Client: A tryptophan on one of the target's helices lies against the first helix of my minibinder, and I'd like to understand the site around it. The target is phosphoglycolate phosphatase from Oceanospirillales.

Target sequence: MPQLTAQGVTYDIDAILFDKDGTLLNFGDLWIGWFDQLVSTVNHQLPSHQQFSHHALYPKVGIYPEQRLWDPTGPLTIGSLDDIATILALSLFEARVAWNDATQITQDAMTTLAQQLDWLSCVTPVEGLIDFVTRASHAGVRMGVVTSDDKQNADLHLSILSLTDHFPVVLGHDQVARGKPYPDMALAACQQLNVLPQRTLIIGDSNGDMAMGKDAGLLASIGICAAPHLDGSYLTHADLVVRDYNELTIAPSHH

Starting binder, 63 residues: MKRIRMPDVMMIIFAFQSRYGIGAPVTPEDIEEVIDELQESGTVDLDPDQYDEGVEDVYELLS

Folding the sequences together gives this model.
């Protein structure tokens, strides 16, 4: 039987249930991806000597790309659209673009991008997810999604990430009488995967996920805390807490 | 008056696009419906001034 190992603890498992938001999908990067494309959009309108440089501009909005960190008190996190527009316009002014032109270029780019950006392209998987799910699938681990979102949205988001084929069971809150933290959704997923709850792990980013798994009699729960500003200590019901899927290892059965 | 945060505006636009598609016609009423669903799920938490600003900002950006 396949084995999952995390932090020196090994579980013999037949299946894994996943939450979607914050567990499979990282929405924390949505507005950083927006900002990357805004910068690119503005730069396309400028001669090269007036274009934004990545390392000069991004710290001004609280982003440190080389360290993969952002400041949760910075303008991109807690500021308004007007704050961001002013910072960009000031940076253009410092590069010798007249103030009226700097403000107009910034506002035009924001409008154009809002209308034309494929916002779904800014959604990313939690780090290490794709490799982990691929290895789990090759090891014969059955996998399902249990989410408080509607099934239709969950199917869309999985399709965007090309993950649909790995998750034969996807249950939204609209598929069960009682959602998280009740055991109903986890039990329904195990039944549809044809697996025993006591041979199934849950991976999630909230105590509601952990409570659902416990009440369903799942083997164990692993908390994901992918947001860099959180330390995961709030996941008090999880058996283990990891940052991302690079901390999880799947080994196939030895027999 | 506390301004709406940029991440909340981006989440509203993302949710609107997921529901209606890229380039769909936009009305303030449709934006309000999206915001109401995001608040019910706990994804955003807007006071009344931020709510009105979010409707206005998203409408101006997408219209």
């Amino acid at each position: 039987m396949p084995q999952l190992t995390a932090q020196g603890v090994t579980y013999d498992i037949d299946a894994i249930l996943f939450d979607k938001d914050g567990t499979l999908l990282n929405f924390g990067d949505l507005w950083i991806g927006w900002f990357d494309q805004l910068v690119s959009t503005v730069n396309h309108q400028l001669p090269s000597h007036q274009q934004f440089s990545h390392h000069a501009l991004y710290p001004k909005v609280g982003i440190y790309p080389e360290q993969r960190l952002w400041d949760p008190t910075g303008p991109l996190t807690i500021g308004s659209l007007d704050d961001i527009a002013t910072i960009l316009a000031l940076s253009l002014f410092e590069a010798r673009v007249a103030w009226n032109d700097a403000t107009q270029i910034t506002q035009d780019a924001m409008t154009t991008l809002a209308q034309q950006l494929d916002w779904l392209s800014c959604v990313t998987p939690v780090e290490g997810l794709i490799d982990f799910v691929t290895r789990a699938s090759h090891a014969g681990v059955r996998m399902g999604v249990v989410t408080s979102d509607d099934k239709q949205n969950a199917d869309l988001h999985l399709s965007i990430l090309s993950l649909t084929d790995h998750f034969p069971v996807v249950l939204g809150h609209d598929q069960v009488a009682r959602g998280k933290p009740y055991p109903d959704m986890a039990l329904a997923a195990c039944q549809q995967l044809n697996v025993l709850p006591q041979r199934t792990l849950i991976i999630g980013d909230s105590n509601g996920d952990m409570a659902m798994g416990k009440d369903a009699g799942l083997l164990a729960s692993i908390g994901i805390c992918a947001a860099p500003h959180l330390d995961g200590s709030y996941l008090t019901h999880a058996d283990l807490v990891v940052r991302d899927y690079n901390e999880l290892t799947i080994a196939p059965s030895h027999h | 008056m506390k301004r709406i945060r940029m991440p909340d505006v981006m989440m509203i636009i993302f949710a609107f696009q997921s529901r209606y598609g890229i380039g769909a016609p936009v009305t303030p009423e449709d934006i309000e419906e999206v915001i109401d669903e995001l608040q019910e799920s706990g994804t955003v938490d807007l006071d009344p001034d931020q709510y009105d600003e979010g409707v206005e900002d998203v409408y101006e950006l997408l219209s």

Consultant: That is the target's Trp119, part of a greasy surface that includes Phe27, Trp31, Trp34 and Leu81. The binder meets it with helix 1, flanked by the opening loop and helix 3. All structures here are models, and every effect on binding is a prediction with no experiment behind it. Each round is compared with the parent sequence, the best design up to that point.

Client: What happens with Ile4→Leu, Arg5→Thr and Met11→Leu together in the binder?

Consultant: The variant scores below the parent sequence. Loop position 4 still only grazes the target, and Leu11 in helix 1 rests on target Phe27 as methionine does. Thr5 stays against target Ile78 but lacks arginine's hydrogen bond to the Thr77 backbone. That loss may matter, though this round cannot separate the substitutions.

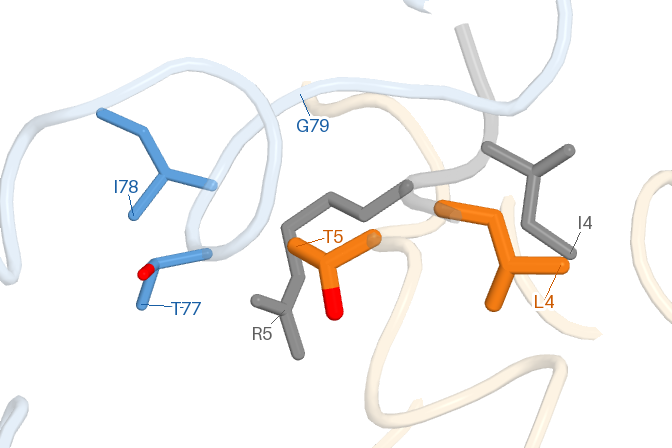
Arg5→Thr and Ile4→Leu beside target Thr77, Ile78 and Gly79, with old side chains gray, new ones orange and target residues blue. Each close-up shows one of several predicted models, with close polar atoms joined by dashes; some don't hold up in repeat predictions, and the text doesn't count them.

Client: And Met6→Glu, in helix 1?

Consultant: It scores far below, and the model cannot place the binder reliably. Met6 nestles among target Trp31, Trp34, Leu76 and Leu81, with a backbone hydrogen bond to Gly79. Burying a carboxylate among such nonpolar groups is probably too costly.

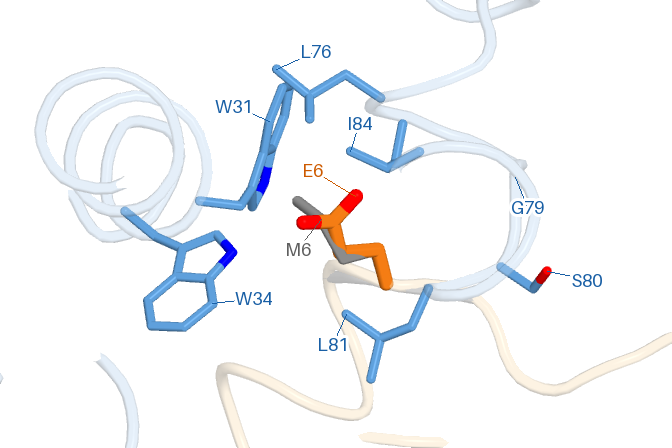
Met6→Glu laid onto the parent's pose, among target Trp31, Trp34, Leu76 and Leu81.

Client: How does Phe14→Trp fare, further along that helix?

Consultant: This one scores above the parent sequence and is carried forward. Phenylalanine lies against target Phe27, Leu30, Trp119, Leu120 and Val123. Tryptophan keeps these neighbors and also reaches Leu25 and His157, so the larger ring seems to fill the hollow better.

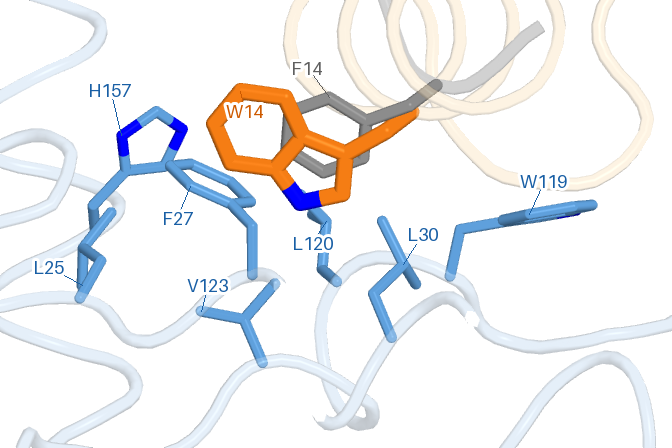
Phe14→Trp with target Leu25, Phe27, Leu30, Trp119 and His157.

Client: What about Ile13→Met, Arg19→Tyr and Asp57→Ser?

Consultant: Together they score below the parent. In helix 1, Met13 adds target Ala114 to its Trp119 contact, but Tyr19 gives up arginine's salt bridge with target Asp150. In helix 3, Ser57 scarcely reaches target Leu81, which aspartate leans on. Either loss could outweigh the gain.

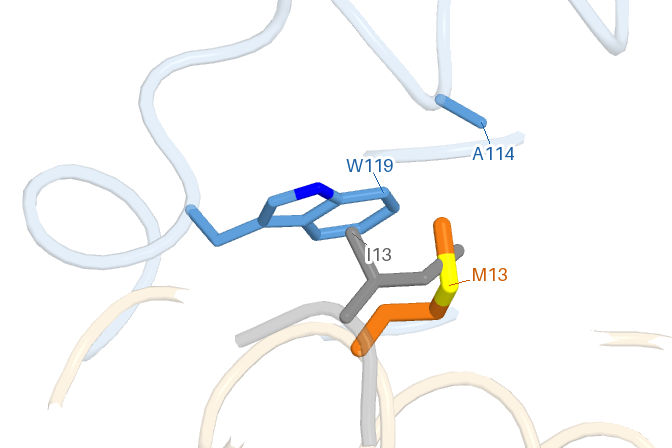
Ile13→Met beside target Ala114 and Trp119.

Client: Suppose the only substitution is Met10→Leu.

Consultant: It scores about level, so the parent sequence stays. Both side chains sit in helix 1 against target Trp31, Trp34 and Trp119. Leucine also touches target Leu30, while binder Gln17 loses its hydrogen bonds to the target backbone. Either nonpolar residue appears to serve.

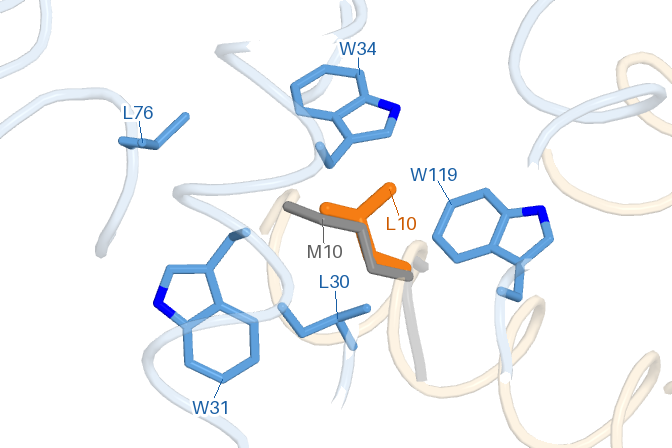
Met10→Leu among target Leu30, Trp31, Trp34 and Trp119.

Client: How about Met6→Phe with Pro7→Gly and Asp57→Lys?

Consultant: That combination scores far below the parent. Phe6 touches more of the pocket, including target Ile84, and Lys57 forms a salt bridge with target Asp82. However, Gly7 loses most of proline's contact with target Trp31, Leu76 and Thr77, and binder Met10 and Ile13 come away from Trp119. A bulky ring might displace the helix, or glycine might loosen it, but neither is tested alone.

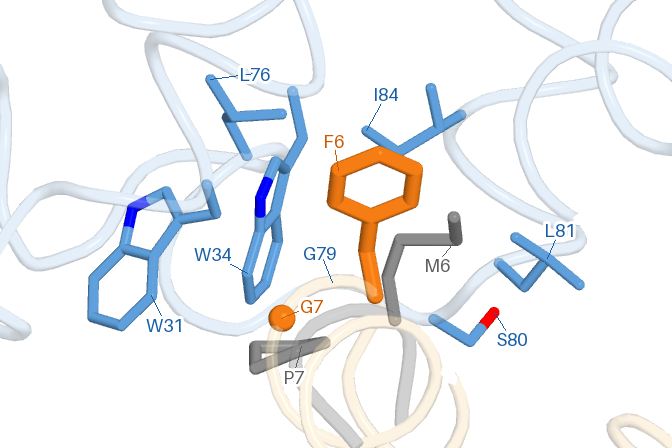
Met6→Phe and Pro7→Gly near target Trp31, Trp34, Leu76, Leu81 and Ile84.

Client: What does Arg5→Ser do by itself?

Consultant: It scores below the parent. Serine still touches target Ile78, but the hydrogen bond to the Thr77 backbone disappears, as it does with threonine, and binder Trp14 slips off target Leu30. Arginine's long, polar side chain seems the better match for this target loop.

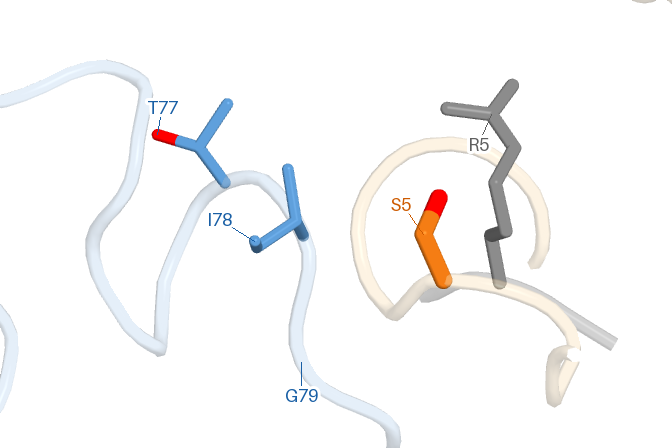
Arg5→Ser beside target Thr77, Ile78 and Gly79.

Client: And Leu61→Phe, in helix 3?

Consultant: The result scores far below the parent. Leucine fits against target Leu81, Met110 and Ala114, and its backbone hydrogen-bonds to Gln115. Phenylalanine keeps only Ala114 of these and meets Trp119 instead, while binder Leu62 loses Ala114. The ring may be too bulky to let the helix end settle.

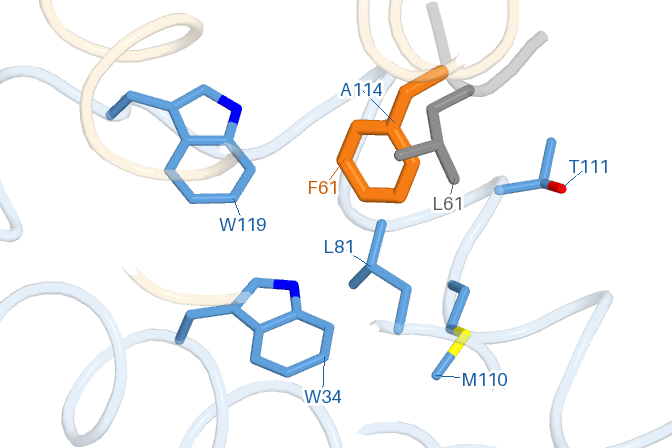
Leu61→Phe with target Leu81, Met110, Ala114 and Trp119.

Client: What comes of Gln17→Phe, in helix 1?

Consultant: It scores roughly the same and is not kept. Phenylalanine still lies on target Trp119 but cannot make glutamine's hydrogen bonds to the Leu117 and Trp119 backbone. Elsewhere, binder Glu37 gains a hydrogen bond to target Asn153, while binder Met10 and Trp14 shed some contacts. Perhaps the ring's broad face offsets the losses.

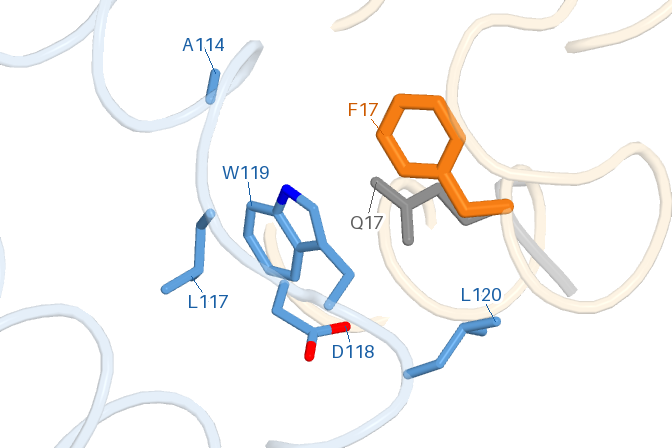
Gln17→Phe near target Leu117, Asp118 and Trp119.

Client: How does Arg5→Met compare?

Consultant: It scores far below the parent, with no dependable binding arrangement. Methionine offers length without arginine's charge or hydrogen-bond donors, so length alone appears insufficient. The contacts don't explain why it fares worse than serine.

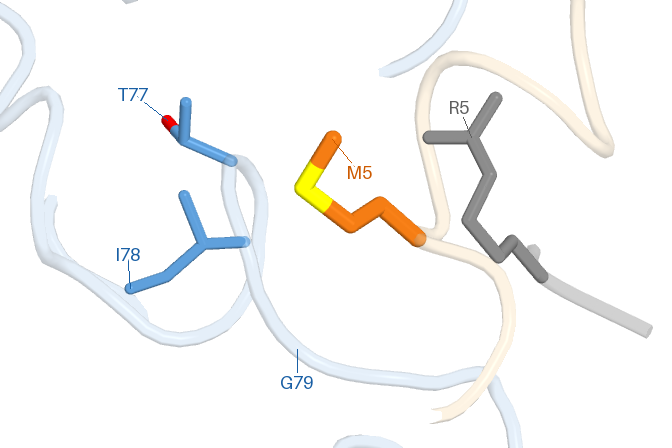
Arg5→Met by target Thr77, Ile78 and Gly79.

Client: What if Arg3→Lys, Ser41→Glu and Leu61→Phe come together?

Consultant: They score far below the parent. In the opening loop, Lys3 preserves the salt bridge with target Asp82. Glu41 in helix 2 presses on target Ser148 but brings negative charge near Asp21. Phe61 keeps leucine's nonpolar neighbors this time, yet again loses the bond to target Gln115. Given its effect alone, Phe61 could account for the drop.

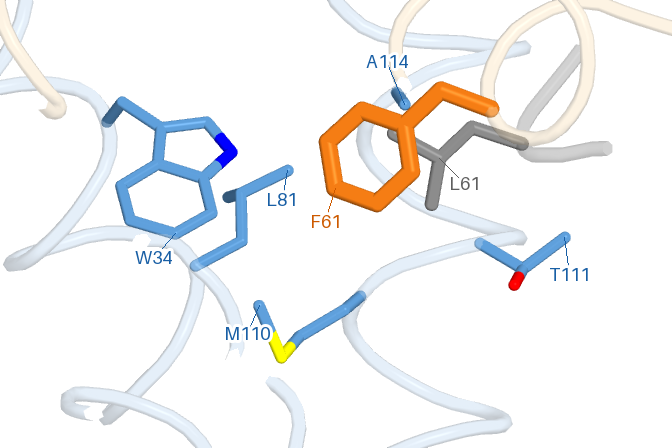
Leu61→Phe beside target Leu81, Met110 and Ala114.

Client: And Ile4→Lys?

Consultant: That scores far below the parent, and the binder's placement becomes uncertain. Ile4 only brushes target Gly79 and Ser80, so the contacts offer no explanation.

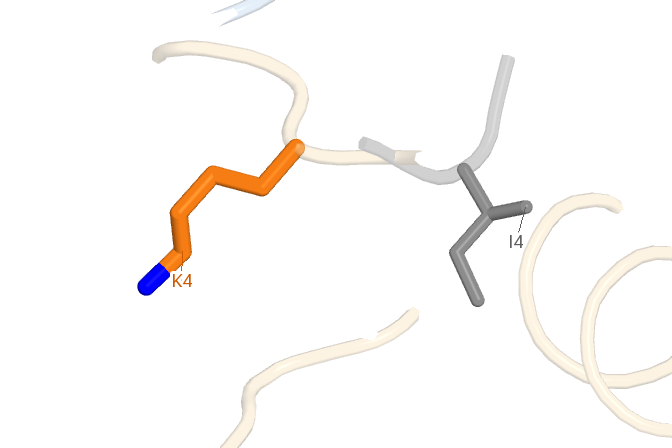
Ile4→Lys laid onto the parent's pose, with no target residue near enough to draw.

Client: What about Arg3→Lys, Arg19→Gln and Ser41→Leu?

Consultant: This set scores far below the parent. Lys3 again pairs with target Asp82, and Leu41, like serine, hardly meets target Ser148. Gln19 loses the Asp150 salt bridge and finds no lasting partner. That is the likeliest cause, echoing the round with Tyr19, although position 19 never changes alone.

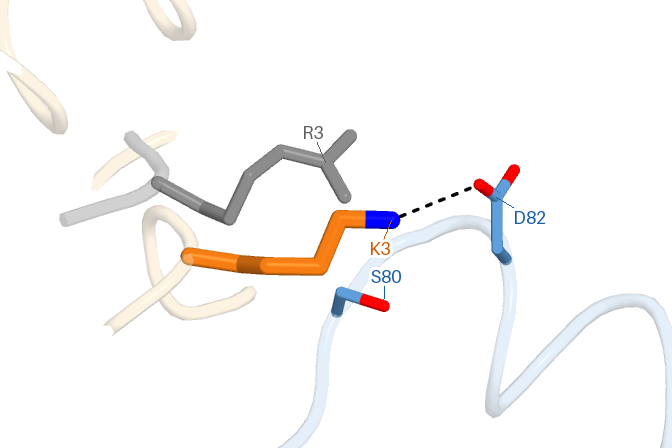
Arg3→Lys beside target Ser80 and Asp82.

Client: How do Met10→Leu, Gln17→Trp and Ser63→Asn fare together?

Consultant: They score above the parent, and all three enter the new parent sequence. Leu10 keeps methionine's tryptophan neighbors. Trp17 lies on target Trp119 and hydrogen-bonds to the Ala114 backbone, replacing glutamine's bonds. At the binder's tail, Asn63 loses the bond to target Gln115, and binder Trp14 also gives up target Leu30 and Leu120. Since Leu10 alone is neutral, Trp17 is a plausible contributor, but this round doesn't isolate it.

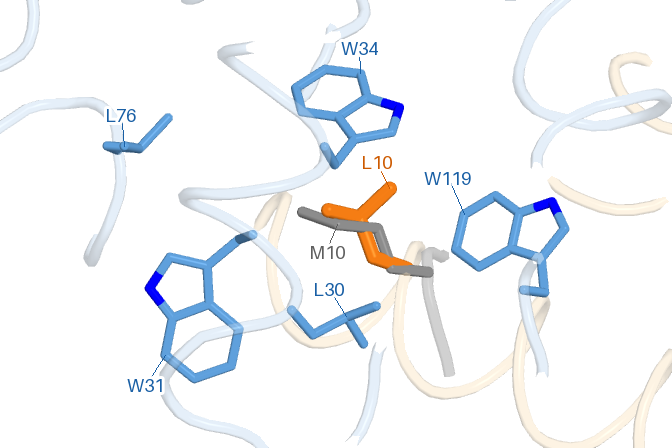
Met10→Leu with target Trp31, Trp34 and Trp119.

Client: Then what does Trp17→Phe do?

Consultant: It scores below the new parent. Phenylalanine retains the contact with target Trp119 but has no ring NH to donate to the Ala114 backbone. As glutamine and phenylalanine are about equal earlier, tryptophan's advantage probably lies in combining a large ring with a donor.

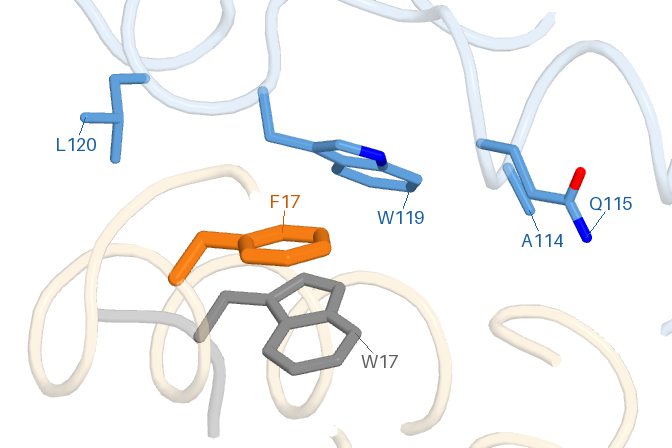
Trp17→Phe near target Ala114 and Trp119.

Client: And Pro7→Met, early in helix 1?

Consultant: The substitution scores above the parent and is kept. Proline touches target Trp31 and Thr77, and methionine extends that reach to Trp70 and His229. Its backbone also hydrogen-bonds to Trp31. These gains apparently outweigh the loss of binder Arg5's bond to Thr77, so that bond is not essential in every setting.

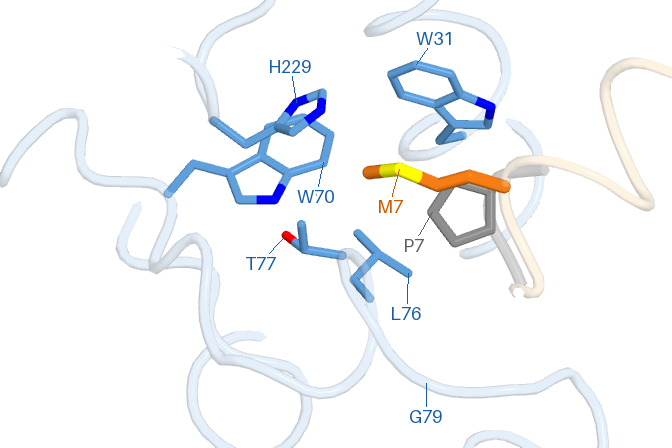
Pro7→Met among target Trp31, Trp70, Thr77 and His229.

Client: What about Glu37→Asp, in helix 2?

Consultant: It scores on a par with the parent, which stays. Glutamate sits near target Asp149 and Asp150. The shorter aspartate is close only to Asp150, but it is still negative, so some repulsion presumably remains.

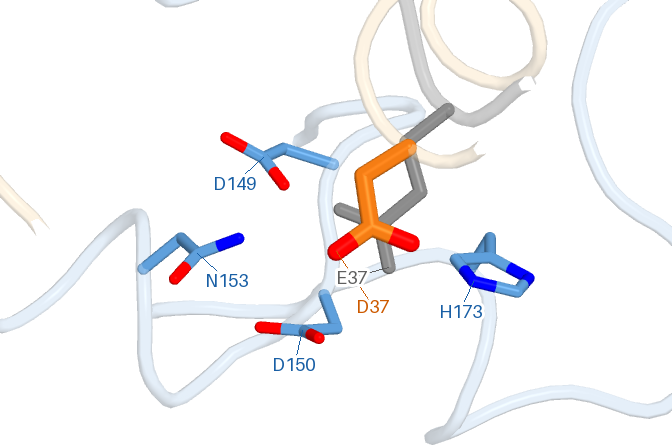
Glu37→Asp near target Asp149 and Asp150.

Client: And Met6→His?

Consultant: It scores far below the parent, and no convincing complex emerges. Met6 here is surrounded by target Trp31, Trp34, Leu76, Leu81 and Ile84. Histidine is polar and rigid, and like glutamate it probably suits this oily pocket poorly.

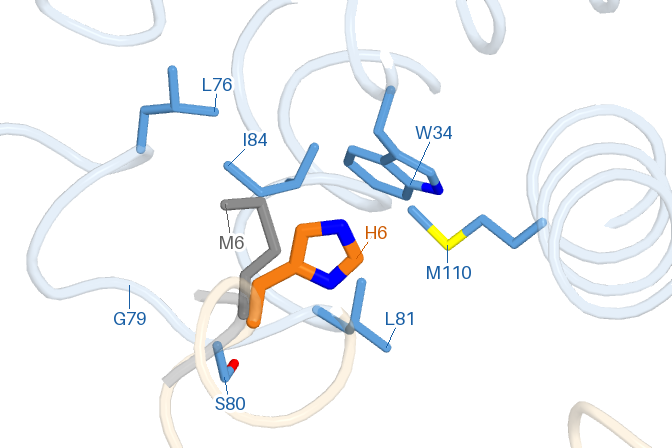
Met6→His laid onto the parent's pose, among target Trp34, Leu76, Leu81 and Ile84.

Client: Which design comes out best overall?

Consultant: The one carrying Pro7→Met, Met10→Leu, Phe14→Trp, Gln17→Trp and Ser63→Asn. It scores far above the starting binder, and its interface is predicted with confidence.

Final binder: MKRIRMMDVLMIIWAFWSRYGIGAPVTPEDIEEVIDELQESGTVDLDPDQYDEGVEDVYELLN

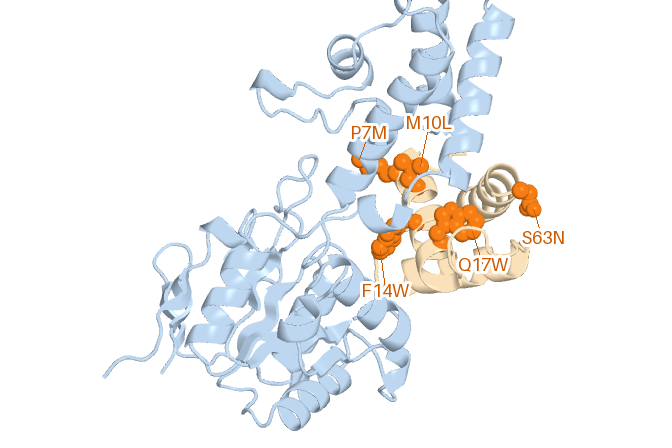
The final complex, with the target pale blue, the binder pale orange and side chains that differ from the start as orange spheres.

Client: So what does this target want from a binder?

Consultant: The predictions favor a largely nonpolar face on helix 1. That means flexible methionine at 6 in the pocket by target Trp31 and Trp34, methionine at 7 reaching Trp70, and leucine or methionine at 10. Around target Trp119, they favor tryptophan at 14 to fill space and at 17 to offer both a ring and a hydrogen bond.

At the edges, they favor keeping binder Ile4, Arg5 and Leu61 and, less certainly, positive charges at 3 and 19 facing target Asp82 and Asp150. They argue against polar or charged residues at 6, lysine at 4, small side chains or methionine at 5, and phenylalanine at 61.